The binder covers a surface of a bacterial universal stress protein made up of the edge of its C-terminal strand, a hydrophobic patch beside it and the charged face of a neighbouring helix. All structures and binding effects here are computed, not measured: they come from predicting each complex and assessing its interface.

Target sequence: MWGNVLVATDGSERSAKAVERALEIAEKEGAKVTLMAVAYYARDDLEEMPFNIQGKLEAQAQKALTEAKALFDAKGIAVKTVLETGLVPANNIIRRAEEDKHDLIIMGSTGITGLKRFLLGSTASKVVAHAPCSVAVIR

Starting minibinder, 65 residues: EPDYDEIYIIDARLGLFFRVVNDGGEIYVILFADDDDDDDPERPRVDSFDEAFRAIAEALERFRR

The binder's first strand pairs with the target's edge, with E6, Y8 and I10 making backbone hydrogen bonds to target R139, V137 and V135. Its helix sets F53 among target W2, R21, I25, L104 and A136. Every mutation is in the binder, and each mutant is built from and compared with the incumbent, the best design so far.

## Mutant 1

E to Q at position 6, I to L at position 10 and A to L at position 57 give much lower predicted affinity. There is no reliable model of the complex. Glutamine gives up the charge that pairs with target R139, and leucine may crowd target M1 and W2 where alanine fits.

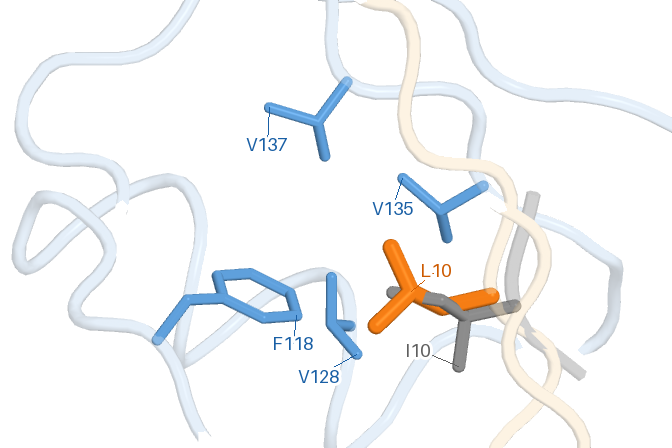
I to L at position 10 near target F118, V128, V135 and V137, with the old side chain gray, the new one orange and target residues blue. Here and below, any dashes link polar atoms that lie close in one sampled model; the description keeps to bonds found in a majority of the models.

## Mutant 2

E to P at position 6, I to V at position 9, D to A at position 11 and R to E at position 64 are predicted to weaken binding. Proline keeps the backbone bond to target R139 but loses the salt bridge. The hydrogen bonds from binder D11 to target S134 and binder R13 to target P132 also disappear, probably loosening both ends of the strand.

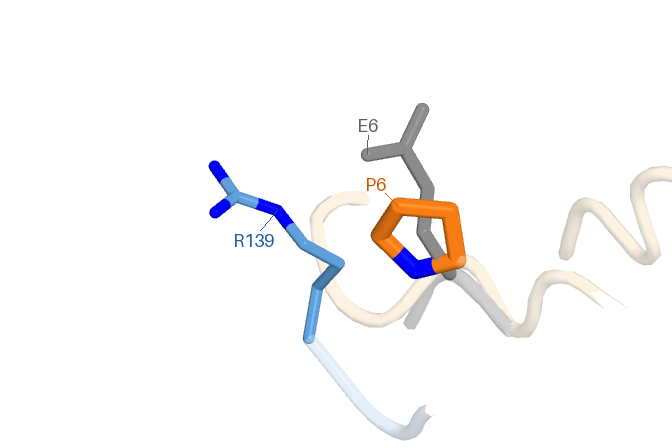
E to P at position 6 beside target R139.

## Mutant 3

I to S at position 9, D to L at position 11, R to M at position 54 and L to I at position 60 are expected to reduce affinity sharply. The binder cannot be placed with confidence. Possible costs include poorer packing on target A136 and the loss of polar partners for target S134 and E29.

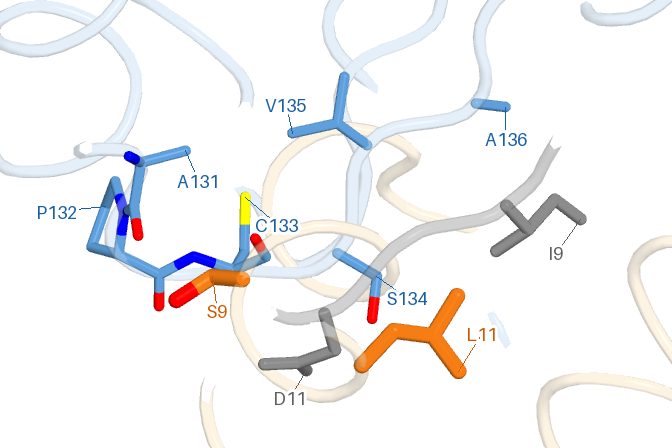
I to S at position 9 and D to L at position 11, overlaid on the incumbent's pose near target S134, V135 and A136.

## Mutant 4

With D to H at position 5, R to L at position 13 and F to Q at position 49, predicted affinity is lower. Histidine loses the salt bridges to target K17 and R21, leucine cannot hydrogen-bond to target P132, and glutamine only grazes target R21. New salt bridges from binder D50 apparently do not compensate.

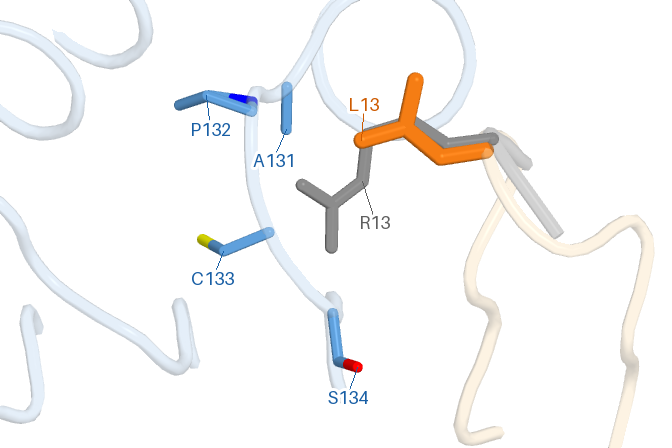
R to L at position 13 near target P132, C133 and S134.

## Mutant 5

I to V at position 7, I to L at position 10, F to W at position 49 and R to L at position 54 leave predicted affinity about level, so the incumbent stays. Valine trades target R21 for A136, binder L10 still meets target V128, and tryptophan adds target E24. The new packing may offset lost salt bridges to target E29 and R139.

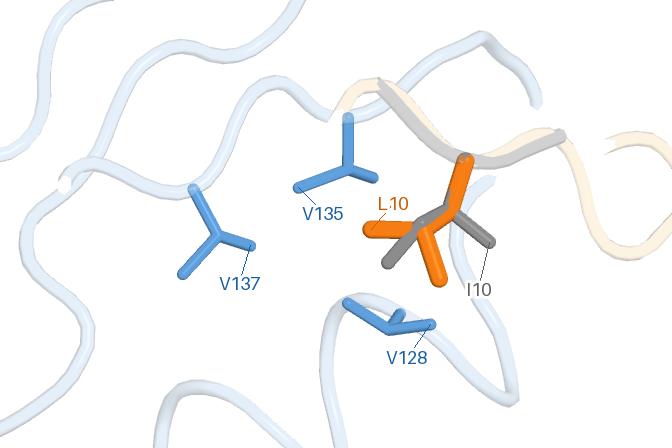
I to L at position 10 with target V128, V135 and V137.

## Mutant 6

E to R at position 6, I to Y at position 10, R to F at position 13 and F to L at position 53 are predicted to weaken binding greatly. No trustworthy pose emerges. Arginine would face a like charge at target R139, and leucine may underfill the pocket beside target W2.

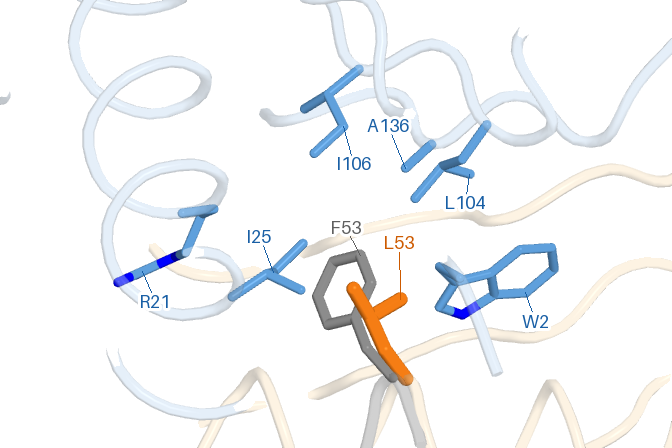
F to L at position 53 among target W2, R21, I25, L104, I106 and A136.

## Mutant 7

After I to D at position 9, R to F at position 54, I to R at position 56 and L to Y at position 60, predicted affinity is far lower. The model is too uncertain to give contacts, but placing charges beside nonpolar target A136 and W2 plausibly carries a desolvation cost.

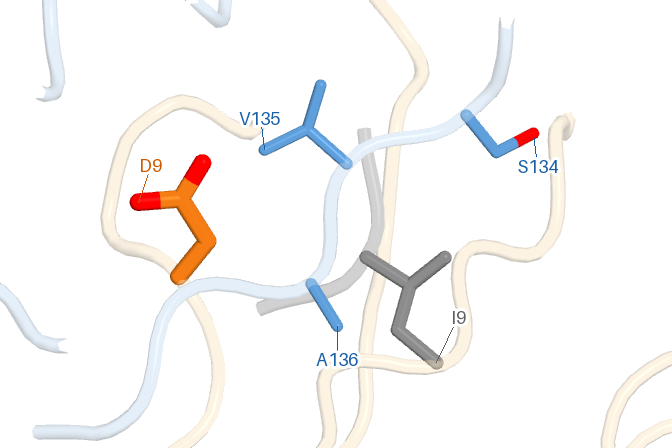
I to D at position 9, overlaid on the incumbent's pose near target S134, V135 and A136.

## Mutant 8

D to E at position 50, F to E at position 53, R to K at position 54 and I to M at position 56 are expected to reduce affinity severely. The binding mode is unresolved. The main suspect is binder E53, which offers a carboxylate to the largely hydrophobic pocket.

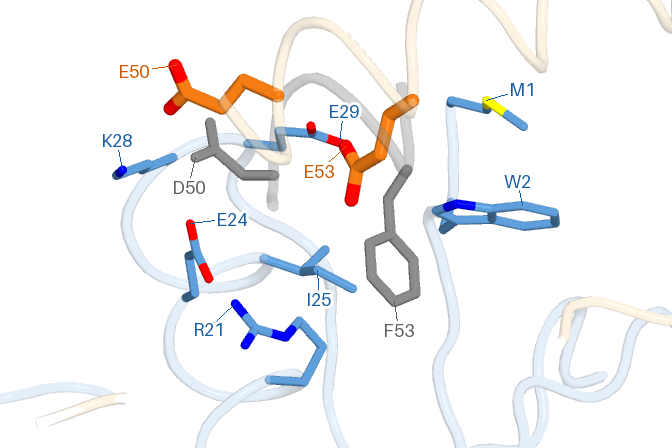
F to E at position 53 and D to E at position 50 near target W2, R21, I25, K28 and E29.

## Mutant 9

F to Y at position 17, F to Y at position 49 and D to H at position 50 are predicted to strengthen binding, and all three carry forward. Histidine removes a negative charge near target E29 and lies against target E24, K28 and E29, a plausible source of the gain. Binder Y49 keeps the contact with target R21, while binder Y17 has no consistent target partner. Binder D5 loses its salt bridge to target R21.

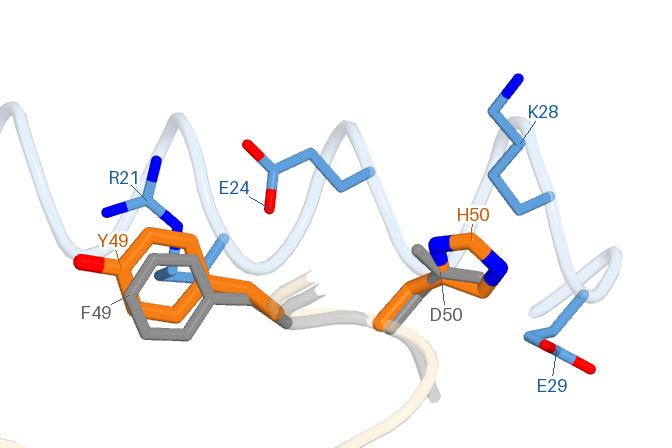
D to H at position 50 and F to Y at position 49 with target R21, E24, K28 and E29.

## Mutant 10

Y to A at position 8, I to V at position 10 and L to V at position 60 leave predicted affinity essentially unchanged and are not kept. Alanine gives up packing against target R139, but the backbone bonds survive and the valines still reach target V128 and W2. These positions seem to tolerate smaller side chains.

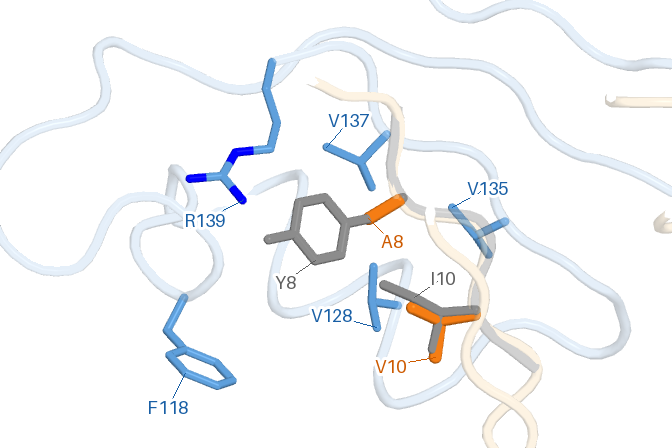
I to V at position 10 and Y to A at position 8 near target V128, V135, V137 and R139.

## Mutant 11

With Y to L at position 8, R to L at position 13 and Y to W at position 49, predicted affinity is lower. Binder L8 adds target F118, and tryptophan stays against target R21. However, binder L13 loses the hydrogen bond to target P132 and binder H50 leaves target E24, either of which could explain the drop.

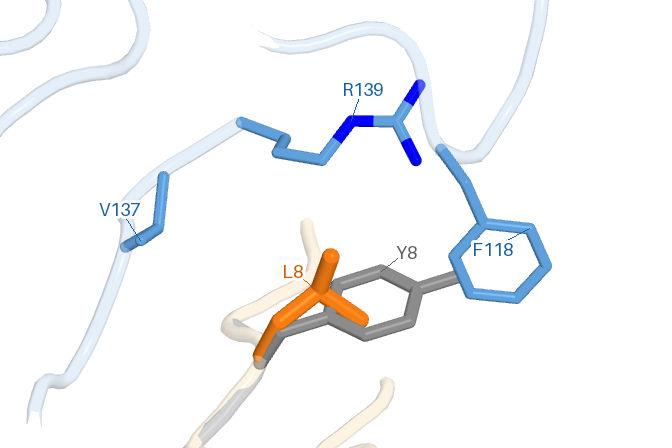
Y to L at position 8 with target F118, V137 and R139.

## Mutant 12

Y to F at position 8, D to N at position 11, I to L at position 56 and A to F at position 57 are expected to reduce affinity. Asparagine keeps the bond to target S134, and binder F57 still meets target M1 and W2. The cost may lie in binder R13 losing its hydrogen bond to target P132, or in the extra bulk at position 57.

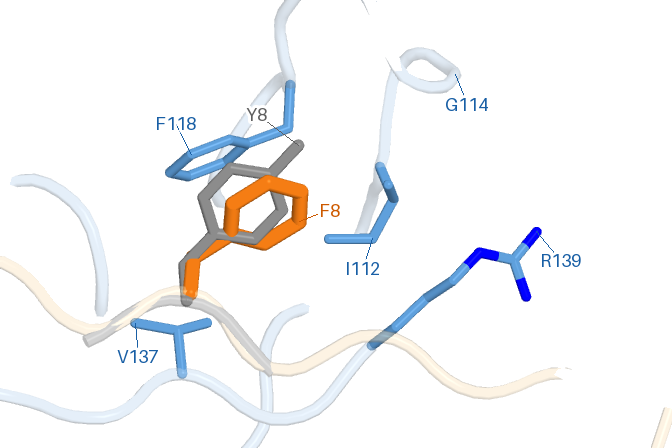
Y to F at position 8 near target F118, V137 and R139.

## Mutant 13

E to M at position 6, Y to R at position 49 and F to I at position 53 give far lower predicted affinity. Of the phenylalanine's partners, isoleucine retains only target W2. Arginine puts a like charge beside target R21, and salt bridges to target K17 and R139 vanish, so packing and electrostatics probably both suffer.

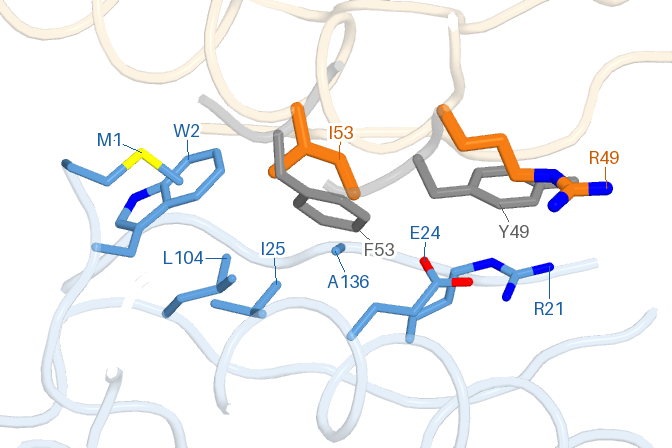
F to I at position 53 and Y to R at position 49 near target W2, R21, I25 and L104.

## Mutant 14

E to W at position 6, I to Y at position 10 and R to Y at position 13 are predicted to weaken binding. The strands stay paired and binder Y10 adds target V137. That seems too little to cover the lost salt bridge to target R139 and binder Y13's failure to engage target P132 and C133.

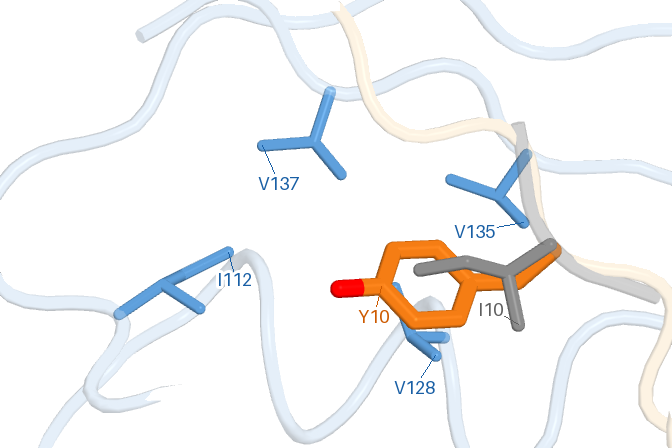
I to Y at position 10 with target I112, V128, V135 and V137.

## Mutant 15

Y to H at position 8, I to L at position 56 and A to D at position 57 lower predicted affinity. Histidine trades target R139 for F118, and leucine meets target W2 more fully. Aspartate hydrogen-bonds to the backbone of target M1, but holding a charge against target W2 may cost more than that bond returns.

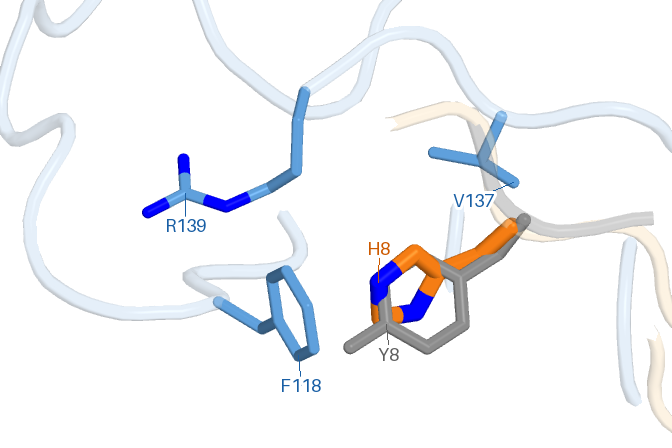
Y to H at position 8 near target F118, V137 and R139.

## Mutant 16

D to E at position 5, Y to L at position 8, D to P at position 35 and I to V at position 56 are expected to enhance affinity, making this the incumbent. The longer glutamate pairs with target R21 instead of K17, and valine rests against target W2, which isoleucine only brushes. Leucine preserves the contacts with target V137 and R139. Proline has no steady target contact but might stiffen its loop. No single mutation can be credited.

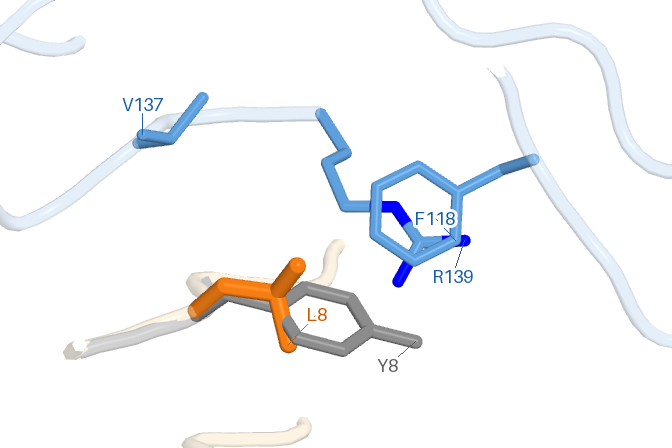
Y to L at position 8 beside target F118, V137 and R139.

## Mutant 17

E to D at position 1, L to V at position 8 and F to K at position 53 are predicted to weaken binding drastically. Binder position 1 remains off the interface, and valine keeps leucine's contacts. Lysine holds on to target W2 but loses R21, I25, L104, I106 and A136, making the vacated pocket the likely cause.

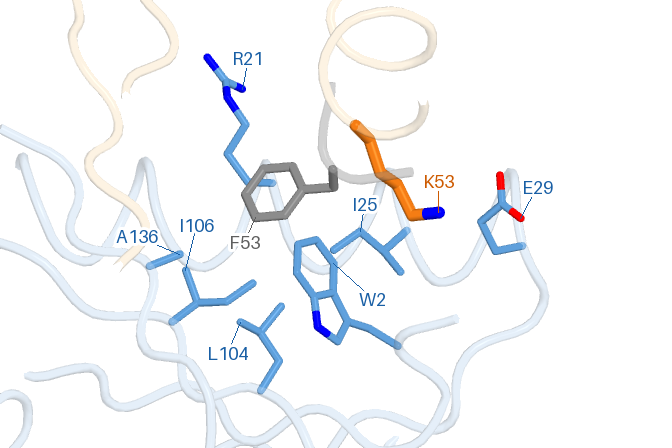
F to K at position 53 among target W2, R21, I25, L104, I106 and A136.

## The resulting design

Mutant 16 is the best overall, with predicted affinity far higher than the starting design's. It combines its own four mutations with the three from mutant 9.

Final sequence: EPDYEEILIIDARLGLYFRVVNDGGEIYVILFADPDDDDDPERPRVDSYHEAFRAVAEALERFRR

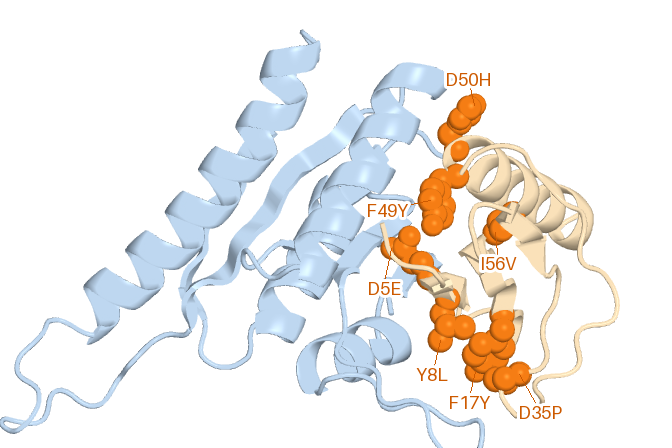
The final complex, with the target pale blue, the binder pale orange and side chains that differ from the start as orange spheres.

The mutations come in groups, so preferences at single positions are inferences. The predictions favor a binder strand paired to the target through the backbone at positions 6, 8 and 10, with nonpolar side chains at 7 and 9 and some latitude in size at 8 and 10. At the strand's ends, they favor acids at 5 and 6 facing target R21 and R139, aspartate at 11 for target S134, and arginine at 13 for the backbone of target P132.

On the binder helix, they favor phenylalanine at 53 above all, since every mutant replacing it has far lower predicted affinity. Around it, the preferred pattern is an aromatic at 49, histidine rather than an acid at 50, and valine, alanine and leucine at 56, 57 and 60 against target W2. They argue against charge at 9, 53, 56 or 57, bulk at 57, and positive side chains facing target R21 or R139.